# Mutating a nanobody against a Chloroflexota DUF4287 protein

The target is a DUF4287 domain-containing protein from Chloroflexota.

Target sequence: MSALDQTVQTQLESIQAQLGMSLADVAELVKRTGLTRQGDIRWMLEREYGIKHGDAKMLVSVLFESHQQVAI

Starting nanobody, numbered sequentially and not by an antibody scheme: DVQLVESGGGLVQAGGSLGLSCAASGTSFIIYIPGWYRQAPGKQREMVATSTRGGTTNYADSAKGRFTISRDNAKNTVYLQMNSLKPEDTAVYYCNYWLRREGAGPRDYWGQGTQVTVSS

In silico complex, binder last:
Amino acid sequence: MSALDQTVQTQLESIQAQLGMSLADVAELVKRTGLTRQGDIRWMLEREYGIKHGDAKMLVSVLFESHQQVAI
Amino acid sequence: DVQLVESGGGLVQAGGSLGLSCAASGTSFIIYIPGWYRQAPGKQREMVATSTRGGTTNYADSAKGRFTISRDNAKNTVYLQMNSLKPEDTAVYYCNYWLRREGAGPRDYWGQGTQVTVSS
């Protein structure tokens, strides 16, 4: 799924505001951690940044599918 | 503004150990990822180690098992303990803080670098 629906878009905006980071910043954060498994990344976000489980799951899913914009 | 001060470099014999430190000072900022990078003559700068807020570490293959990154969040200081040093570890070592200031997104801040020389 390459496009976000309104509910997912609202959730992503809330997460970015909570973190003080754009989705691109979050992708850079993950890259610098060296973590590659989605579960490990979700756990780190939950423990270190206080992101709720559902929010962390959705955030990581979006990051792994692609960047938030679809490259052509 | 943010200032980074590295210390601990020097000359050491192969097989020896050396500890580096880097303190960040300045006005209000949030540190996300401190790290250590190095650059040998004629080579590109490479990551050596990074650490998350919660202490999850990431090491270059060349550093694993010999180097240990740690951090003291209260002092905004990151450390690199280097053991079993080899001549190929000779480089300028840079601390890096990926951090944000109020009103801005995260960006990189770099120290001036400290020379580490490992003699055979």

All structures and effects of sequence changes described here are computed predictions, not measurements.

1. The first mutant makes I33D, T52N and N58F in the starting nanobody, our initial parent, and predicted binding is much weaker. In the parent, I33 in CDR1 rests against target L29 and R32. In CDR2, T52 hydrogen bonds to target E48, while N58 lies against target T33 and G34. The mutant cannot be placed reliably, so its contacts are unknown. Putting a charged aspartate beside a leucine is a plausible cost, though any of the three changes could be responsible.

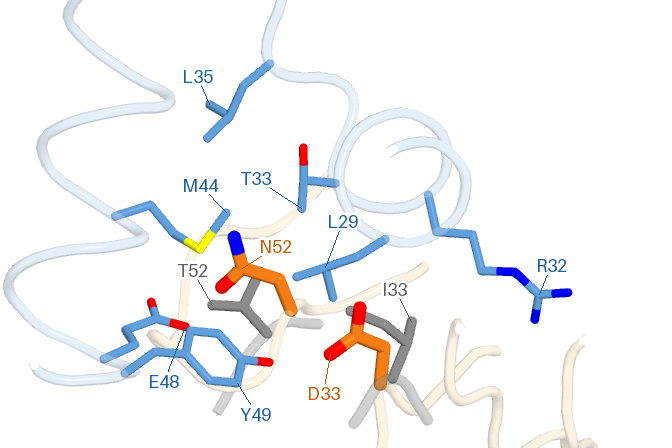
I33D and T52N overlaid on the parent's pose near target L29, R32, T33 and E48, with old side chains in gray, new ones in orange and target residues in blue. Each close-up shows one of several predicted models, with close polar atoms joined by dashes; the discussion ignores those that don't recur across predictions.

2. Pairing T52S with W98F is strongly disfavored by the calculation. The parent's W98, in CDR3, spreads its large ring system across target M21, D25, E28, L29 and R32. Phenylalanine offers less surface, and serine lacks the methyl group of T52, which sits against target T33. Trimming both may remove too much packing, but there is no dependable structure to check this against.

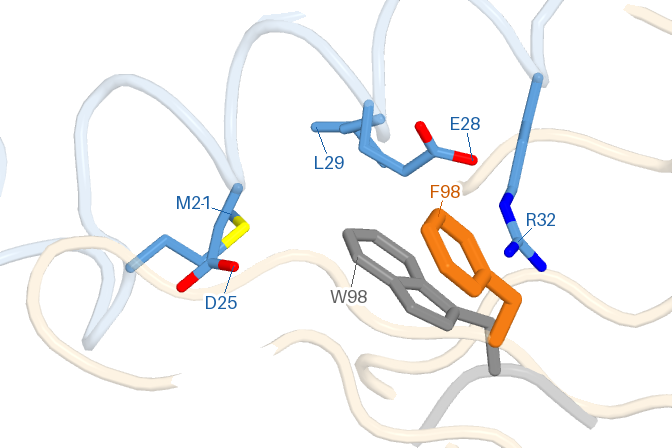
W98F superimposed on the parent's pose, with target M21, D25, E28, L29 and R32.

3. With Y32F, T52I and G54S, the modelled interface deteriorates. The binder's F32 still touches target M21 and Y49, but lacks the hydroxyl that bonded to the backbone of target L19. Likewise, I52 packs against target T33 and E48 but cannot hydrogen bond through its side chain. S54 adds a bond to target E48, while the backbone of binder R53 loses its own. The new polar contact apparently does not make up for those lost.

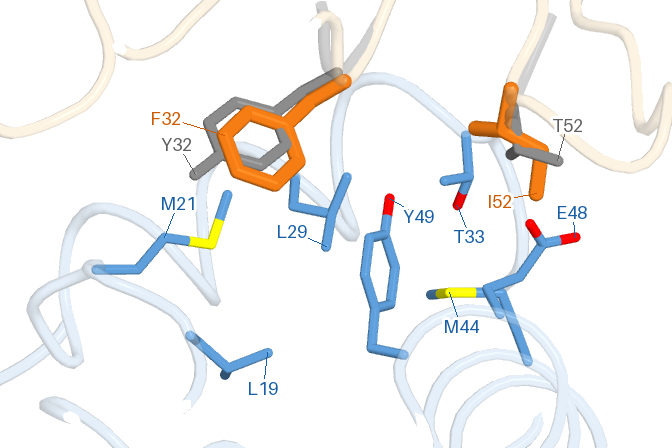
Y32F and T52I among target L19, M21, T33, E48 and Y49.

4. The mutant carrying T52S and G54F is expected to be a stronger binder. Serine gives up the packing against target T33 but keeps a hydroxyl bonded to target E48. Where glycine offered only backbone, F54 now lies against target R47 and E48, and its backbone hydrogen bonds to both. An aromatic ring can cover the carbon-rich stems of such charged residues, which may explain the gain, although neither change is tested alone. This mutant becomes the parent.

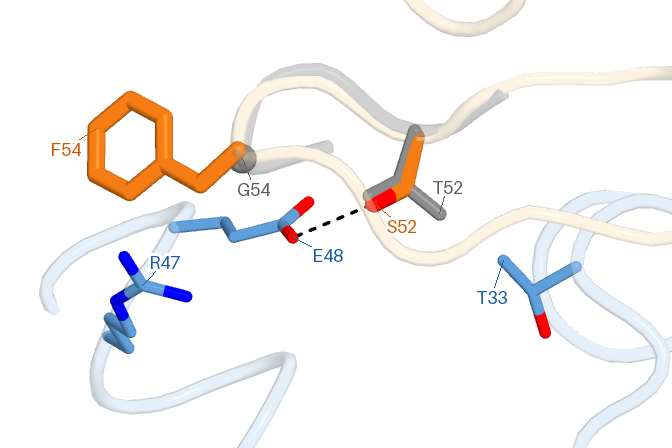
G54F and T52S beside target T33, R47 and E48.

5. Next come Y32R, N58G and N96D, which together are predicted to be very damaging. In the parent, Y32 covers target M21 and Y49, N58 bonds to the backbone of target R32, and N96 also bonds to that arginine. The mutant has no trustworthy pose. An aspartate might seem a natural partner for the target's arginine, but here it arrives with a new charge beside a hydrophobic patch and the loss of the side chain at binder position 58.

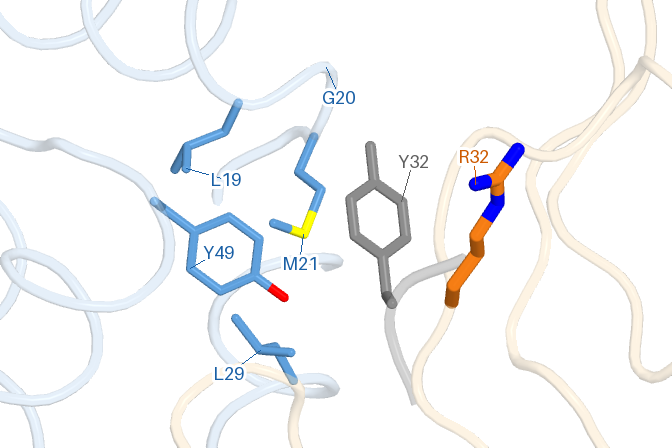
Y32R placed on the parent's pose near target L19, M21, L29 and Y49.

6. Combining Y32P, I33F and F54R makes predicted binding far weaker. The binder's P32 holds none of the tyrosine's contacts with target L19, M21 and Y49. F33 keeps target L29 and R32 and also reaches T33, while R54 still lies along target R47 and E48 but without the backbone hydrogen bonds. Elsewhere, binder W98 loses target D25, and binder R100 gains a bond to the backbone of target G20. The losses in CDR1 and CDR2 probably outweigh these additions.

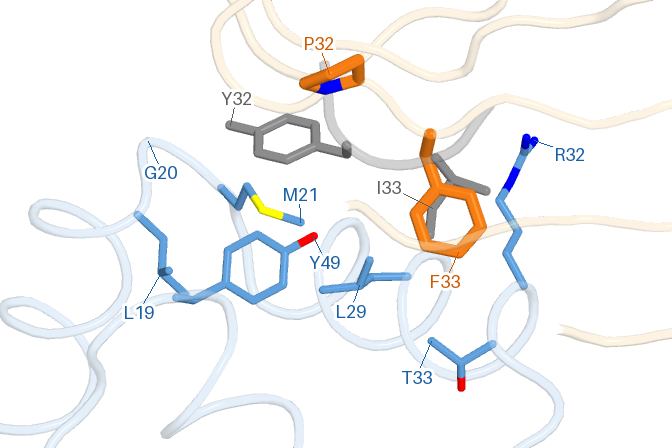
I33F and Y32P with target L19, M21, L29, R32, T33 and Y49.

7. When T57Y and D108S are made together, the modelled interface deteriorates sharply. The parent's T57 only grazes target T33, whereas D108 forms a salt bridge with target R32. Serine cannot supply that negative charge, making it the more obvious suspect. Still, the mutant's placement is uncertain, and the bulky tyrosine could also contribute.

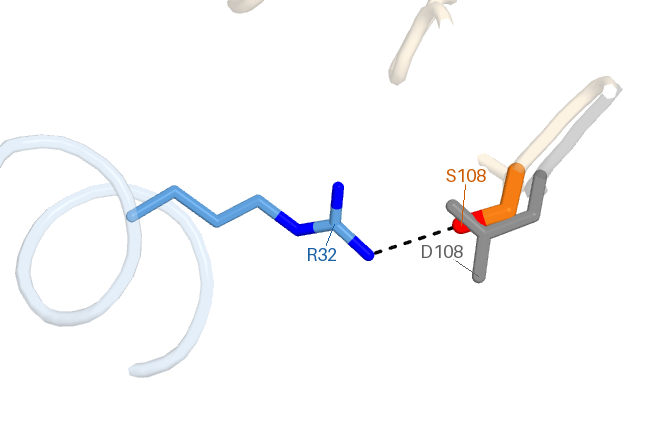
D108S next to target R32.

8. A mutant with I33K, S52T and T56Y is expected to be a much weaker binder. No reliable complex emerges, so the clues come from the parent. Threonine at binder position 52 already bonded to target E48 in the starting design and seems the mildest change. Lysine, however, brings a positive charge to where I33 meets target L29 and the positively charged R32. Tyrosine may also be too large for the spot where T56 touches target L35.

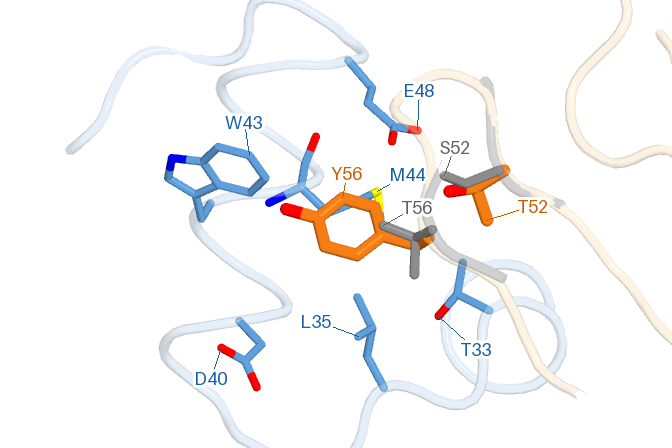
T56Y and S52T overlaid on the parent's pose, with target T33, L35, M44 and E48.

9. The calculation strongly disfavors I33V with R53T. The parent's R53 lies against target E48 and Y49 and bonds to E48 through its backbone. Threonine is shorter and branches close to the main chain, while valine is one carbon smaller than the isoleucine that meets target L29 and R32. Both may fall short of their partners, though the pose is too uncertain to show it.

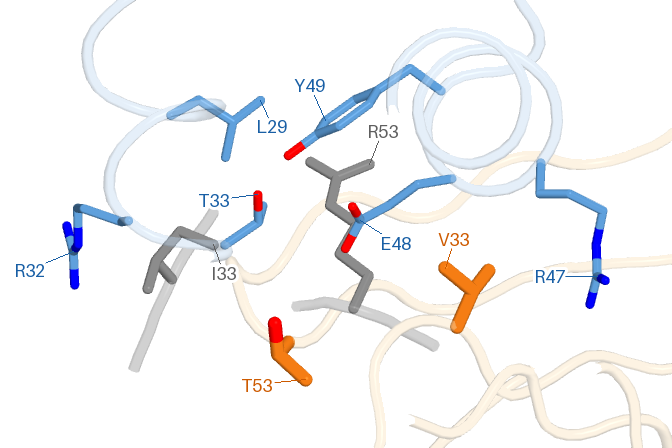
R53T and I33V near target L29, R32, E48 and Y49.

10. After R53F and W98Y, predicted binding is far weaker. Phenylalanine puts a rigid, neutral ring where a flexible arginine lay beside target E48 and Y49. Tyrosine brings a smaller ring and a hydroxyl to the tryptophan's broad site, between target M21 and R32. Either could fit poorly, and without a credible pose their effects cannot be traced.

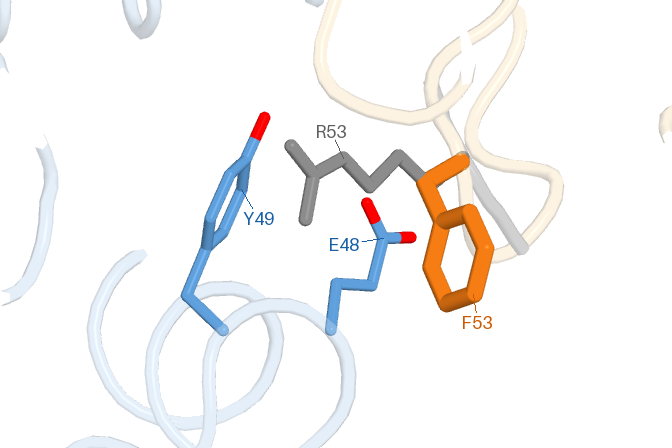
R53F set on the parent's pose beside target E48 and Y49.

11. With Y32P, P34A and W98F, the modelled interface improves. The binder's P32 gives up target L19 and Y49 and settles against the hydrophobic M21 and L29. F98 leaves those two target residues but keeps D25, E28 and R32. Binder I33 now reaches target T33 and binder R100 bonds to the backbone of target G20, although R53 loses its packing against target E48. A34 makes no lasting contact. Y32P and W98F each appeared in strongly disfavored mutants earlier, so context seems to matter. Perhaps moving the proline reshapes CDR1 to cover what the smaller ring leaves open. All three changes pass into the new parent.

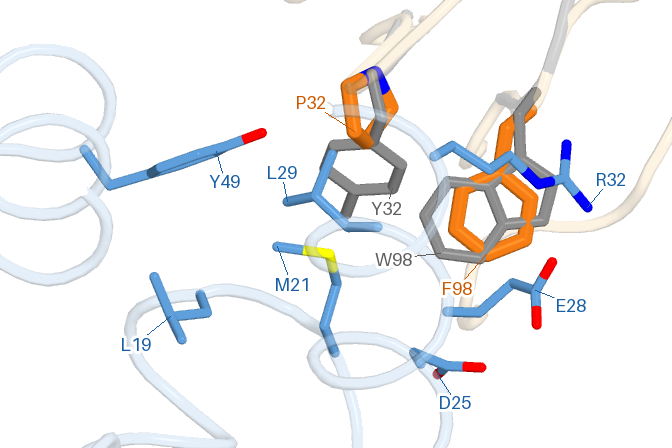
W98F and Y32P among target M21, D25, E28, L29 and R32.

12. The changes F54Q, G105P and P106V are predicted to be tolerated, with binding about the same. The binder's Q54 loses target R47 but keeps both its packing and its backbone bond with target E48. In CDR3, P105 drops the glycine's faint contacts, and V106 touches target D25 but no longer M21. The lost contacts seem dispensable in this combination, but with no gain the parent stays.

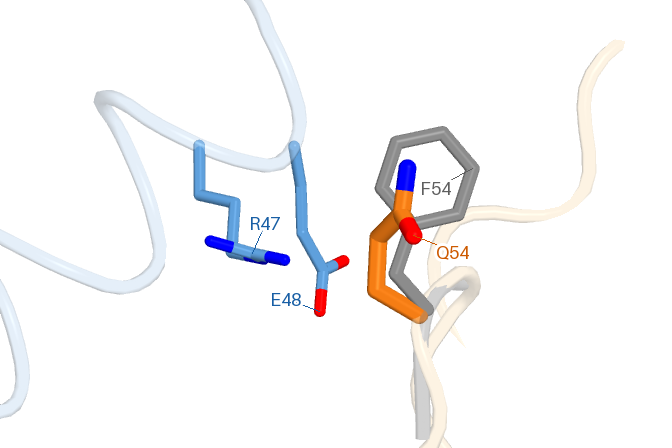
F54Q beside target R47 and E48.

13. Making F54R and N96D is predicted to be severely damaging. The binder's R54 still packs against target R47 and E48, with backbone bonds to both. D96 only brushes target R32, so the asparagine's hydrogen bond is lost and no salt bridge replaces it. Binder F98 also shifts from target D25 to L29. An unpaired aspartate could be costly, as could an arginine next to target R47, but these modest contact changes do not fully explain so large a drop.

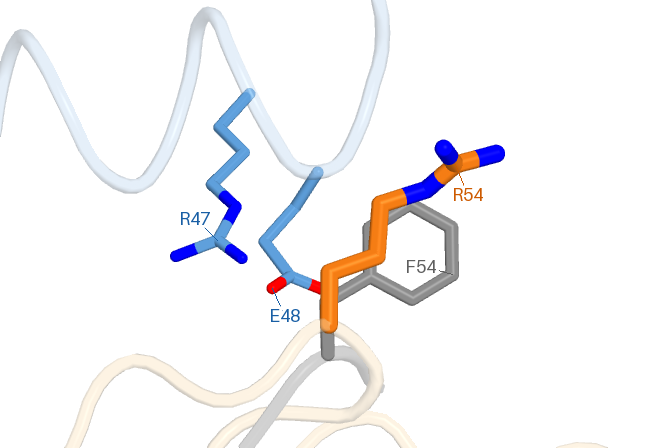
F54R with target R47 and E48.

14. The F54I and R100A mutant is expected to be a weaker binder. Isoleucine preserves the phenylalanine's contacts with target R47 and E48. Alanine, in contrast, loses both the packing and the hydrogen bond that R100 made with the backbone of target G20. That looks the likelier cause, though binder R53 also loses target Y49, while F98 gains target L29.

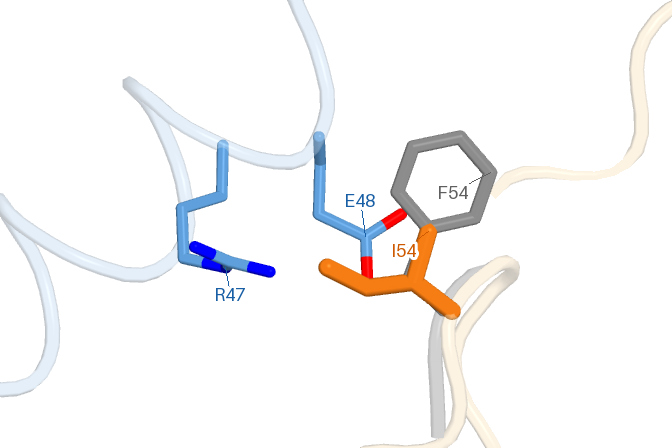
F54I next to target R47 and E48.

15. Together, T57S, N58L and R100Y are heavily disfavored by the calculation. The parent's T57 hardly meets the target, but N58 and R100 hydrogen bond to the target backbone at R32 and G20, respectively. Leucine has no polar group to do this, and tyrosine differs from arginine in both reach and charge. Losing these bonds is a reasonable guess, as the mutant has no well-defined pose.

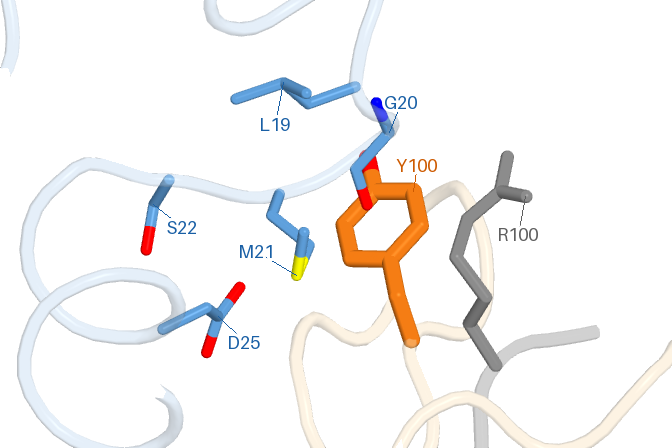
R100Y superimposed on the parent's pose near target L19, G20, M21 and D25.

16. With I33T and R53D, predicted binding is much weaker. The parent's I33 nestles among target L29, R32 and T33, where a smaller, more polar threonine would probably pack less well. Aspartate at binder position 53 reverses the charge beside target E48 and may be repelled by it. The mutant cannot be positioned with confidence, so both explanations remain inferences.

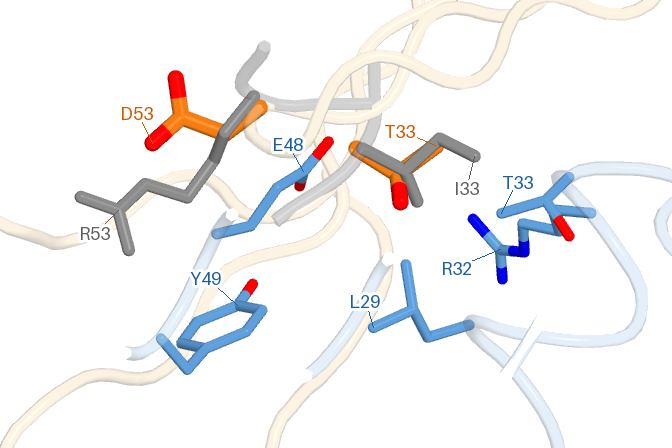
I33T and R53D overlaid on the parent's pose, with target L29, R32, T33, E48 and Y49.

The best design is mutant 11, which carries Y32P, P34A, T52S, G54F and W98F. Its predicted binding is far stronger than that of the starting nanobody, and its interface is modelled with moderate confidence.

Final sequence: DVQLVESGGGLVQAGGSLGLSCAASGTSFIIPIAGWYRQAPGKQREMVATSSRFGTTNYADSAKGRFTISRDNAKNTVYLQMNSLKPEDTAVYYCNYFLRREGAGPRDYWGQGTQVTVSS

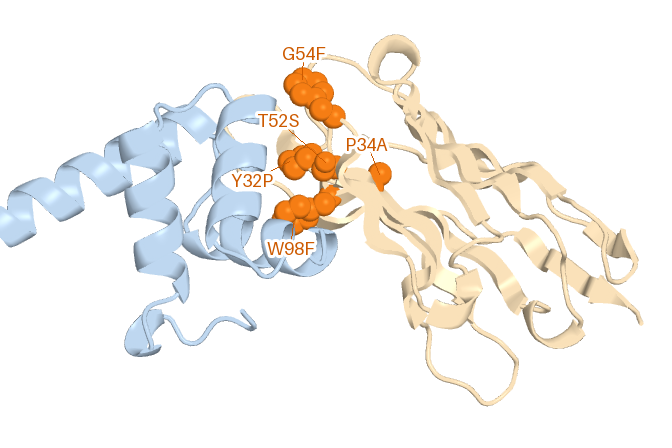
The final complex, with the target in pale blue, the binder in pale orange and side chains that differ from the start as orange spheres.

The predictions favor a binder that surrounds two charged target residues, R32 and E48. Target R32 takes a salt bridge from binder D108, a hydrogen bond from the neutral N96, and bonds to its backbone from T50 and N58, with I33 and F98 packed alongside. Target E48 is met by a small hydroxyl side chain at binder position 52 and the backbone of positions 53 and 54. Arginine suits 53, and phenylalanine suits 54, where glutamine also appears tolerated.

Around these, the calculation favors hydrophobic cover for target M21 and L29, best achieved here with the binder's P32, A34 and F98 as a set, and a long hydrogen bond donor, R100, reaching the backbone of target G20.

The predictions argue against replacing binder I33, R53, N58, R100 or D108, and against arginine at 54 or aspartate at 96. Every mutant with one of these changes is disfavored, although each carries other changes that may share the blame.